# Mutating a nanobody against a gammaproteobacterial carrier domain

The target is a carrier domain-containing protein from Gammaproteobacteria, possibly just one domain of it.

Target: MGLDAVEFIISIEKHYSITLPDEDLEGLAVVGNFVVYVANACEMQNGNEIEFEEVYETVKCFLYRDFNIPANEINLKSHFVNDLGMG

Starting nanobody, numbered sequentially: QVQLVESGGGSVQAGGSLRLSCAASGSTLSTYTVGWFRQAPGKEREGVAALIVRYDFAYYADSVKGRFTVSLDNAKNTVYLQMNSLKPEDTALYYCAANSRNRPGYFDDKKYDYWGQGTQVTVSA

The predicted pose of the binder on its target:
Amino acid sequence: MGLDAVEFIISIEKHYSITLPDEDLEGLAVVGNFVVYVANACEMQNGNEIEFEEVYETVKCFLYRDFNIPANEINLKSHFVNDLGMG
Amino acid sequence: QVQLVESGGGSVQAGGSLRLSCAASGSTLSTYTVGWFRQAPGKEREGVAALIVRYDFAYYADSVKGRFTVSLDNAKNTVYLQMNSLKPEDTALYYCAANSRNRPGYFDDKKYDYWGQGTQVTVSA
């Protein structure tokens, strides 16, 4: 992931009070896989059972807020770099 | 309450393919997460794939990614596990399971309330 992706990851980490290690992120270039990973991290690290939809909506909100990517351009199969330009 | 019945297991040589079915009755799967789990003799049960039915989004274990595909037939209320490029390491009793919430822990068998009885897959070298 590029510099923009690092800022996005930090925003997600701060929002959920979780840690997302770099080594785990290398295989998570697809939105849906990232959402699953974040939801699992919230439960594993903090005991917070956050449903898939809530995490997905947060991811979409942050992509729009911080990177000006409209929600209608995002789906669960989108690639952060290839489809959404977060290189 | 949903009842799950797996089918489609069998014996196949390495490199072969099988398609497992998980037929659901009693409730539609539309709000469920459906998980596929497997257990080899002497090993712990492990998740291999999960389908978040509302979003038609499938999540896979690294060991099966690119070889296994989950799909849904809404009309038949049935989830399929297509297993390609099978390896002897895939030999196991395969279960489908359903969780009525889309909560984290998609490969945590304790999160799933409804289980099938399993179907055996045997892959010979």

None of these binders has been made or tested, and all structures and binding effects are predictions.

## Round 1: F57Y

F57Y, in CDR2 of the starting design, weakens the modelled interaction. The binder's F57 packs against target G32, N33 and L76. Tyrosine keeps those contacts and adds hydrogen bonds to the backbone and side chain of N33, which may not repay the cost of taking a hydroxyl out of water. The starting design remains the template.

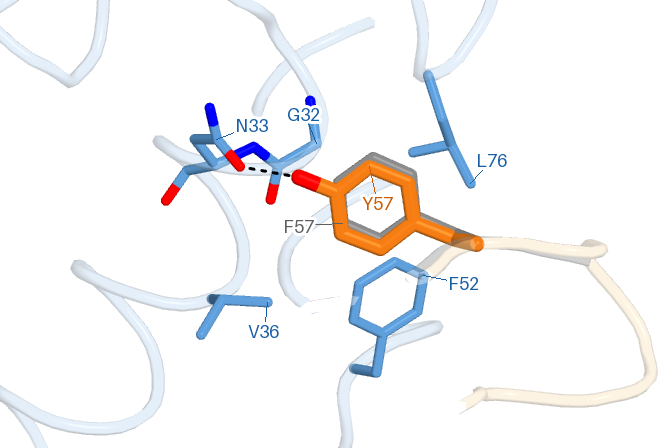
F57Y beside target G32, N33, V36, F52 and L76, with the old side chain gray, the new one orange and the target blue. These views use one predicted model apiece and draw its polar contacts as dashes; only those that persist from model to model count as bonds in the text.

## Round 2: G105Q

The CDR3 mutation G105Q is predicted to be harmless, though no help. Glycine's backbone hydrogen bond to target N40 disappears, and glutamine only grazes N40 and E43. Binder P104 trades target N40, E43 and E49 for V36 and F52, while binder Y106 gains N40. These exchanges seem to cancel, and the template is unchanged.

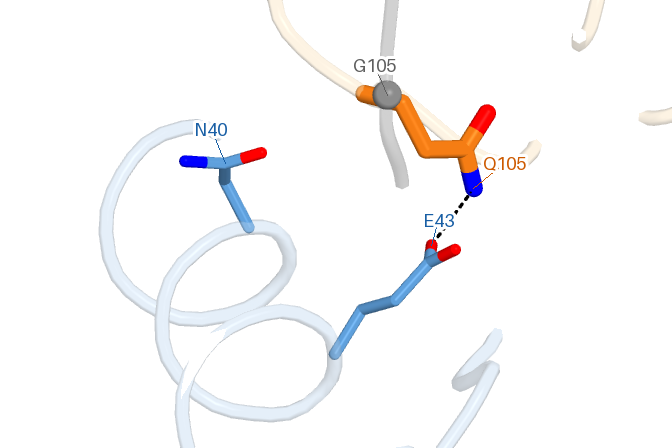
G105Q with target N40 and E43.

## Round 3: F57L/N102D

With F57L/N102D, the design ranks about level with the template. Leucine keeps target G32 and exchanges N33 and L76 for V36 and F52. In CDR3, aspartate loses the backbone-to-backbone hydrogen bond that N102 makes with target F52. Elsewhere, binder D56 and Y59 gain hydrogen bonds to target K77 and N40. Either mutation could be masking the other's effect, and neither is kept.

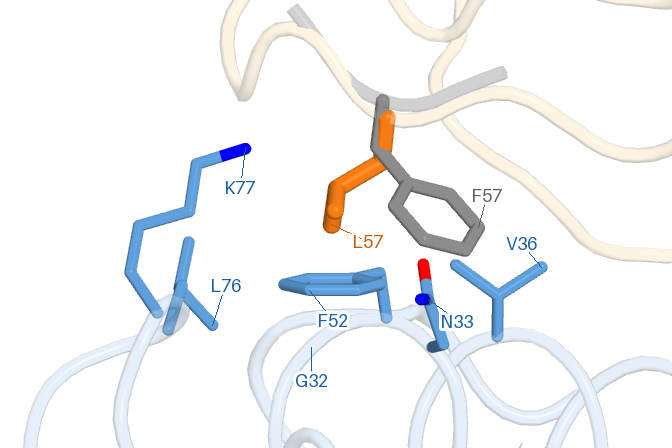
F57L near target G32, N33, V36, F52, L76 and K77, with the old binder laid onto the new pose.

## Round 4: Y106V/K111N

The predicted effect of Y106V/K111N, both in CDR3, is negative. In the template, Y106 rests on target V36 and K111 forms salt bridges with target E43 and E49. The variant has no reliable pose. Losing either the ring or the positive charge could be responsible, and both are restored.

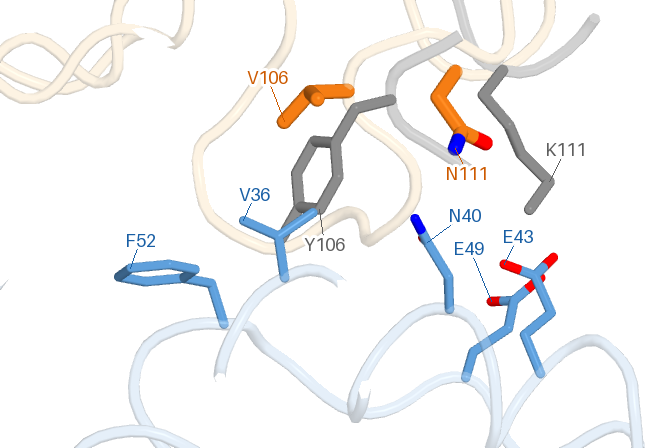
Y106V/K111N with target V36, N40, E43, E49 and F52.

## Round 5: Y55S

Y55S, in CDR2, makes the modelled interaction stronger. Tyrosine lies against target F52, E53, Y56 and L76. Serine gives up Y56 and L76 but keeps the rest, including the hydrogen bond to E53. Binder R54, F57 and R103 gain packing on target E53, V36 and E49 respectively, although binder N102 loses its backbone bond to F52. The smaller side chain may let the loops settle better. This becomes the template.

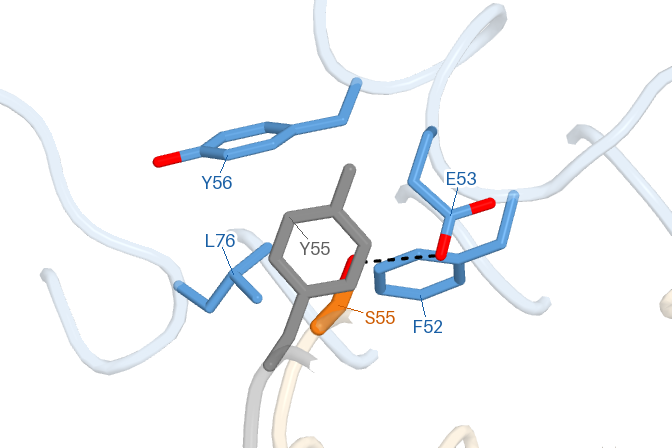
Y55S among target F52, E53, Y56 and L76.

## Round 6: G105Q

On the S55 template, G105Q ranks lower. Glutamine replaces glycine's backbone bond to target N40 with a hydrogen bond to E43. Binder P104 again shifts from target E43 and E49 toward V36 and F52, and binder S55 stops packing on E53. The new bond may not cover these losses, so glycine stays.

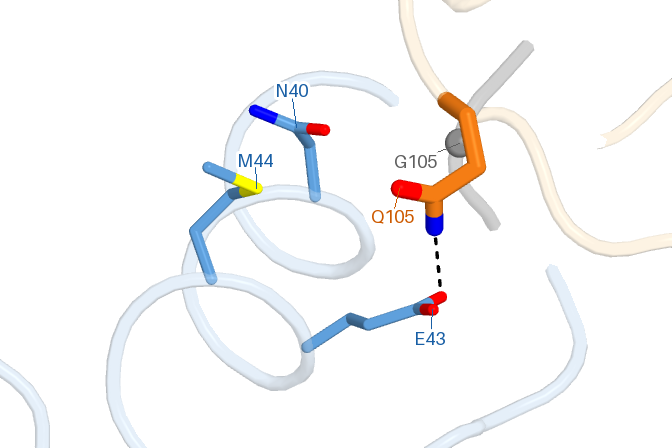
G105Q alongside target N40, E43 and M44.

## Round 7: S55A/Y106T

S55A/Y106T is predicted to be very harmful. Alanine cannot make serine's hydrogen bond to target E53 and only brushes F52 and L76. Threonine packs on target N40 instead of V36, and binder F57 loses target F52. Both loops are disturbed, so this round cannot divide the blame. The pair is dropped.

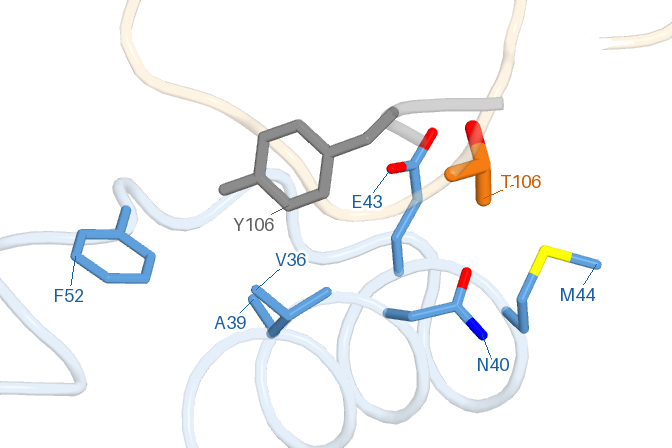
Y106T, from S55A/Y106T, with target V36, A39, N40, E43, M44 and F52.

## Round 8: Y106T

Y106T alone gives a weaker modelled interaction. Threonine packs on and hydrogen bonds to target N40, but leaves the hydrophobic V36 that tyrosine covers. Binder R54 and S55 also lose packing on target E53. The drop is smaller than in round 7, suggesting that S55A adds harm there. The template keeps Y106.

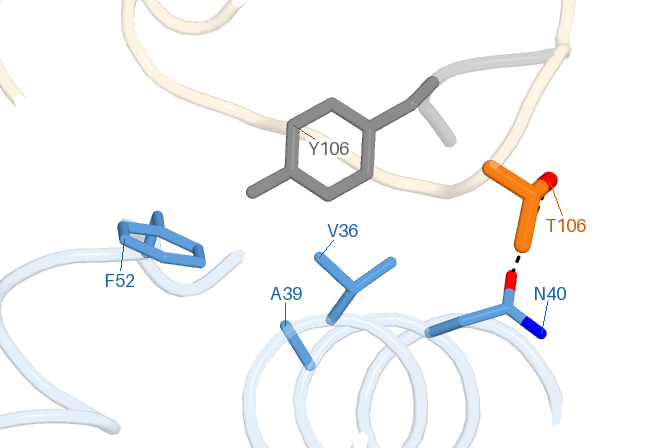
Y106T next to target V36, A39, N40 and F52.

## Round 9: P104K

P104K, in CDR3, ranks far below the template. Proline sits against target A39, E43, E49 and I50, whereas the lysine variant cannot be placed with confidence. Nearby glutamates might seem to invite a positive charge, but proline's compact ring and constrained backbone probably matter more. P104 stays.

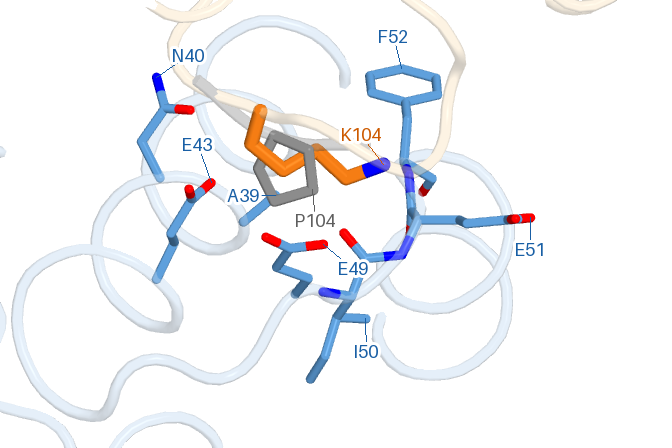
P104K amid target A39, N40, E43, E49, I50, E51 and F52.

## Round 10: F57V

The predicted effect of F57V is strongly negative. Phenylalanine now spans target G32, N33, V36, F52 and L76, and no dependable pose emerges with valine. A short side chain branched next to the backbone probably cannot fill this patch as phenylalanine, or perhaps leucine, can. Valine is discarded.

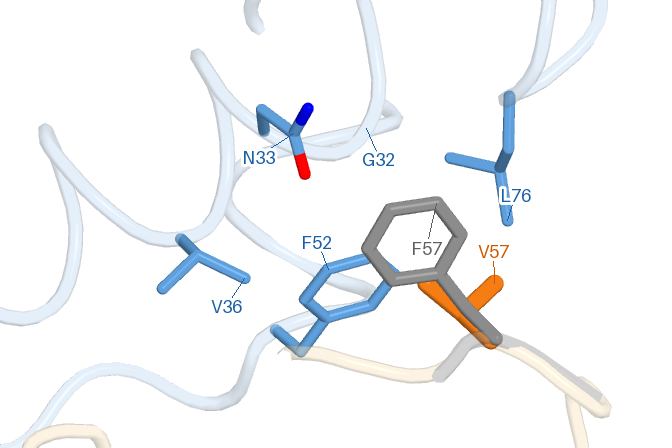
F57V near target G32, N33, V36, F52 and L76, with the variant laid onto the earlier pose.

## Round 11: S55N

With S55N, the modelled interaction gets much weaker. Asparagine packs on target F52 and L76 but loses E53, hydrogen bond included. A new salt bridge from binder R101 to target E51 and the restored N102 backbone bond do not compensate. Tyrosine and serine both offer E53 a hydroxyl, which seems to matter more than polarity alone. S55 is retained.

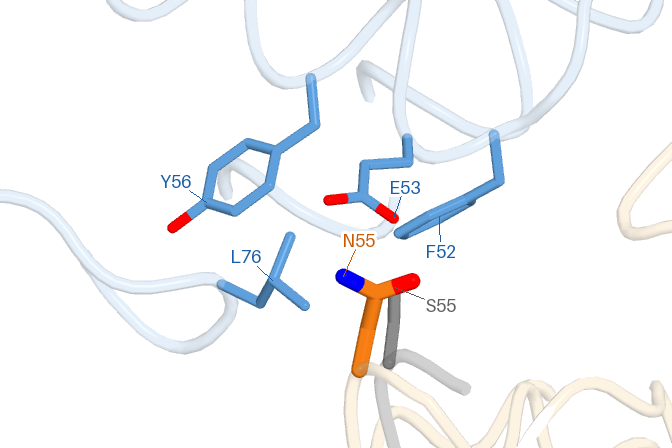
S55N with target F52, E53, Y56 and L76.

## Round 12: Y106L

Y106L is predicted to be harmful. Leucine still packs on target V36, so its own contacts do not explain the result. Binder N102 gains contacts with target F52 and E53, but binder S55, F57 and R103 lose packing on E53, V36 and E49 respectively. The aromatic ring may help seat the whole binder, and it stays.

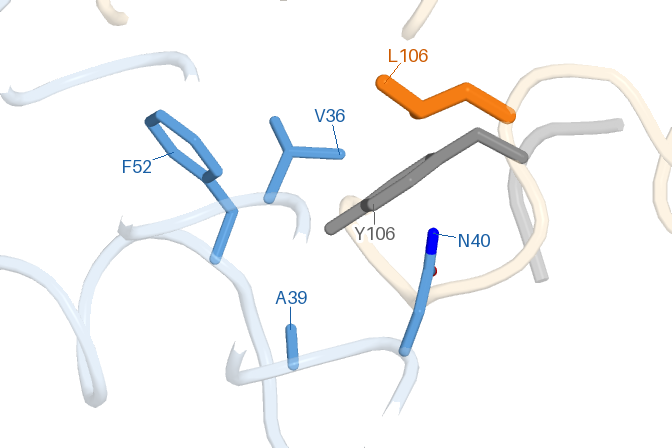
Y106L beside target V36, A39, N40 and F52.

## Round 13: Y59F

Y59F, in CDR2, ranks higher than the template. Both rings pack on target V36. Binder Y106 gains packing on target N40, while binder S55 loses its packing on E53. The template's Y59 hydroxyl has no hydrogen bond to the target, so removing it plausibly suits this nonpolar contact. The new template carries Y55S/Y59F.

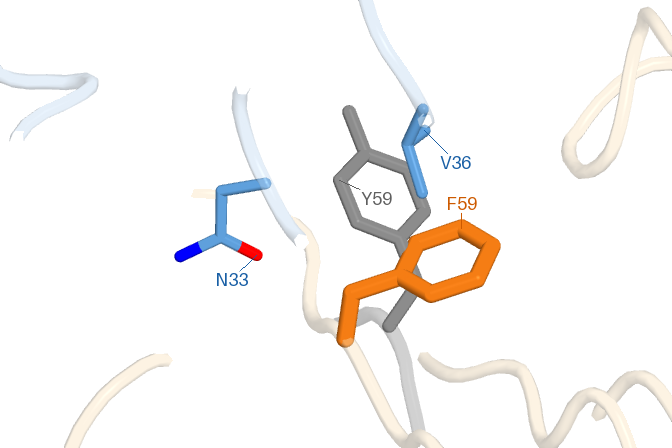
Y59F with target N33 and V36.

## Round 14: F57Y/Y106R

F57Y/Y106R greatly weakens the modelled interaction. In the template, both rings touch target V36, and Y106 also packs on N40. The variant's pose is too uncertain to read contacts from. A hydroxyl and a charge both arrive near a hydrophobic surface, and either could be at fault. Neither is carried forward.

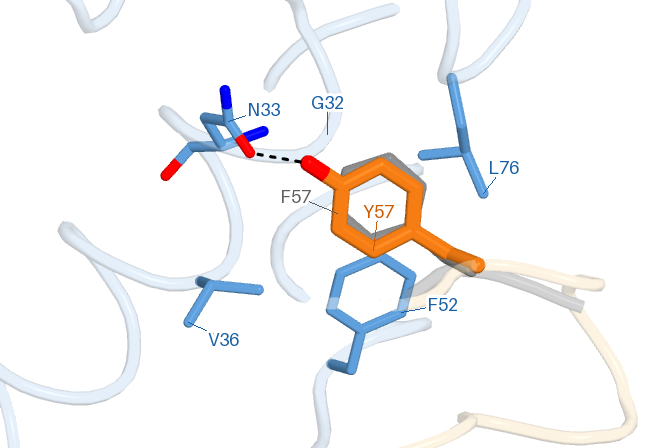
F57Y, from F57Y/Y106R, with target G32, N33, V36, F52 and L76.

## Round 15: F57T/G105S

For F57T/G105S, the predicted effect is sharply negative. No trustworthy pose remains to compare with F57's broad packing or G105's backbone bond to target N40. Threonine shares valine's shape, so round 10 makes it a likely contributor, but serine's part is unknown. The template stands.

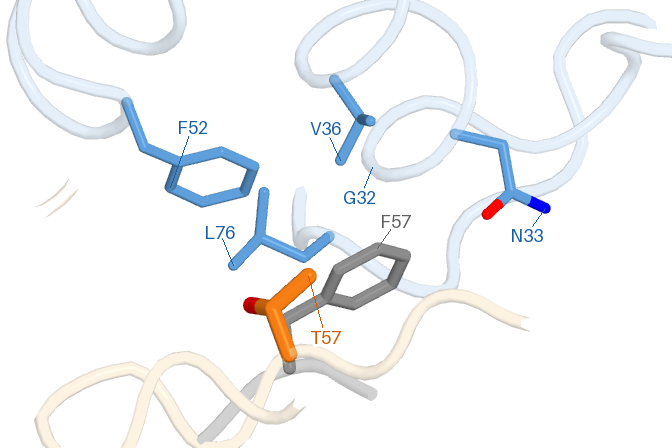
F57T, from F57T/G105S, near target G32, N33, V36, F52 and L76, with the variant laid onto the earlier pose.

## Round 16: F57Y

On the Y55S/Y59F template, F57Y ranks far lower. Tyrosine again hydrogen bonds to target N33 and keeps G32, F52 and L76, but loses packing on N33 and V36. Satisfying the hydroxyl may pull the ring from its best position. F57Y alone could therefore account for round 14, and F57 stays.

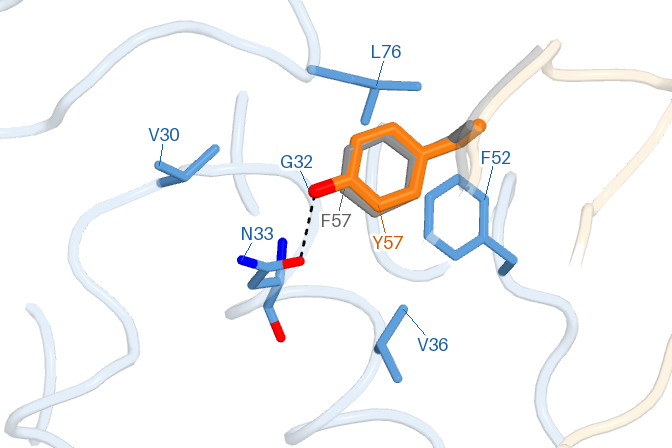
F57Y among target V30, G32, N33, V36, F52 and L76.

## Round 17: N102S/G105Q

N102S/G105Q is predicted to be helpful. Where N102 has no stable target contact, serine makes a backbone-to-backbone hydrogen bond with target F52 and also hydrogen bonds to E53. Glutamine replaces glycine's backbone bond by packing on target N40 and hydrogen bonding to its backbone and to E43. Binder Y106 gains packing on target A39 and a backbone bond to N40.

G105Q alone does not help on earlier templates, so S102 or F59 may allow it to fit, but neither new mutation is isolated here. Both are kept.

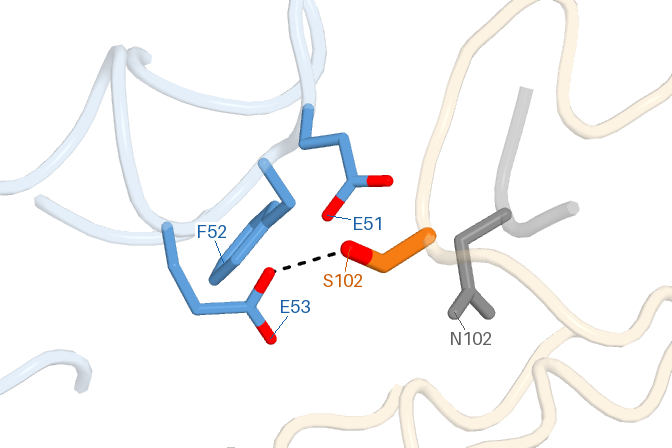
N102S, from N102S/G105Q, with target E51, F52 and E53.

## The resulting design

The best design carries Y55S/Y59F/N102S/G105Q. It ranks far above the start, and its interface is predicted with confidence.

Final sequence: QVQLVESGGGSVQAGGSLRLSCAASGSTLSTYTVGWFRQAPGKEREGVAALIVRSDFAFYADSVKGRFTVSLDNAKNTVYLQMNSLKPEDTALYYCAANSRSRPQYFDDKKYDYWGQGTQVTVSA

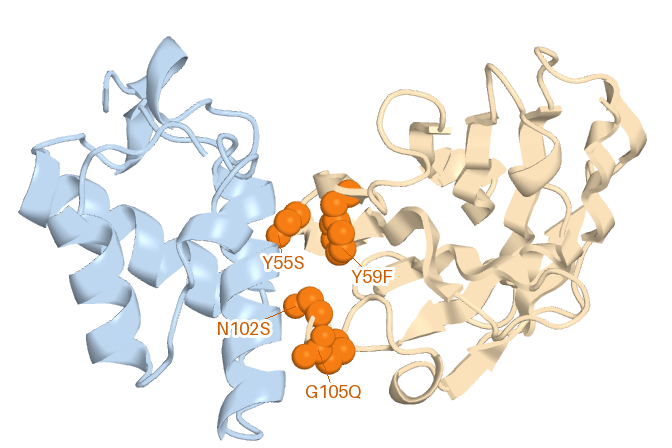
The final complex, with the target pale blue, the binder pale orange and the side chains that differ from the start as orange spheres.

## What this target wants from a binder

The predictions favor nonpolar cover for the target patch around V36, F52 and L76. Binder F57 is central, supported by I52 on target F52 and by F59 and Y106 on target V36. Phenylalanine is preferred to tyrosine at both 57 and 59. Leucine at 57 appears tolerable, though it is seen only alongside N102D.

At the edge of this patch, the models favor a small hydroxyl side chain at binder position 55, bonded to target E53. In CDR3, they favor proline at 104 and tyrosine at 106 against the target helix bearing A39 and N40, with S102 and Q105 supported as a pair. Binder R101, R103 and K111 form salt bridges with the acidic target residues E51, E49 and E43, although none of these charges is tested alone.

The predictions argue against short branched residues at 57, asparagine and probably alanine at 55, lysine at 104, and giving up the ring at 106. On this surface, an added hydrogen bond is not expected to help if it costs established packing.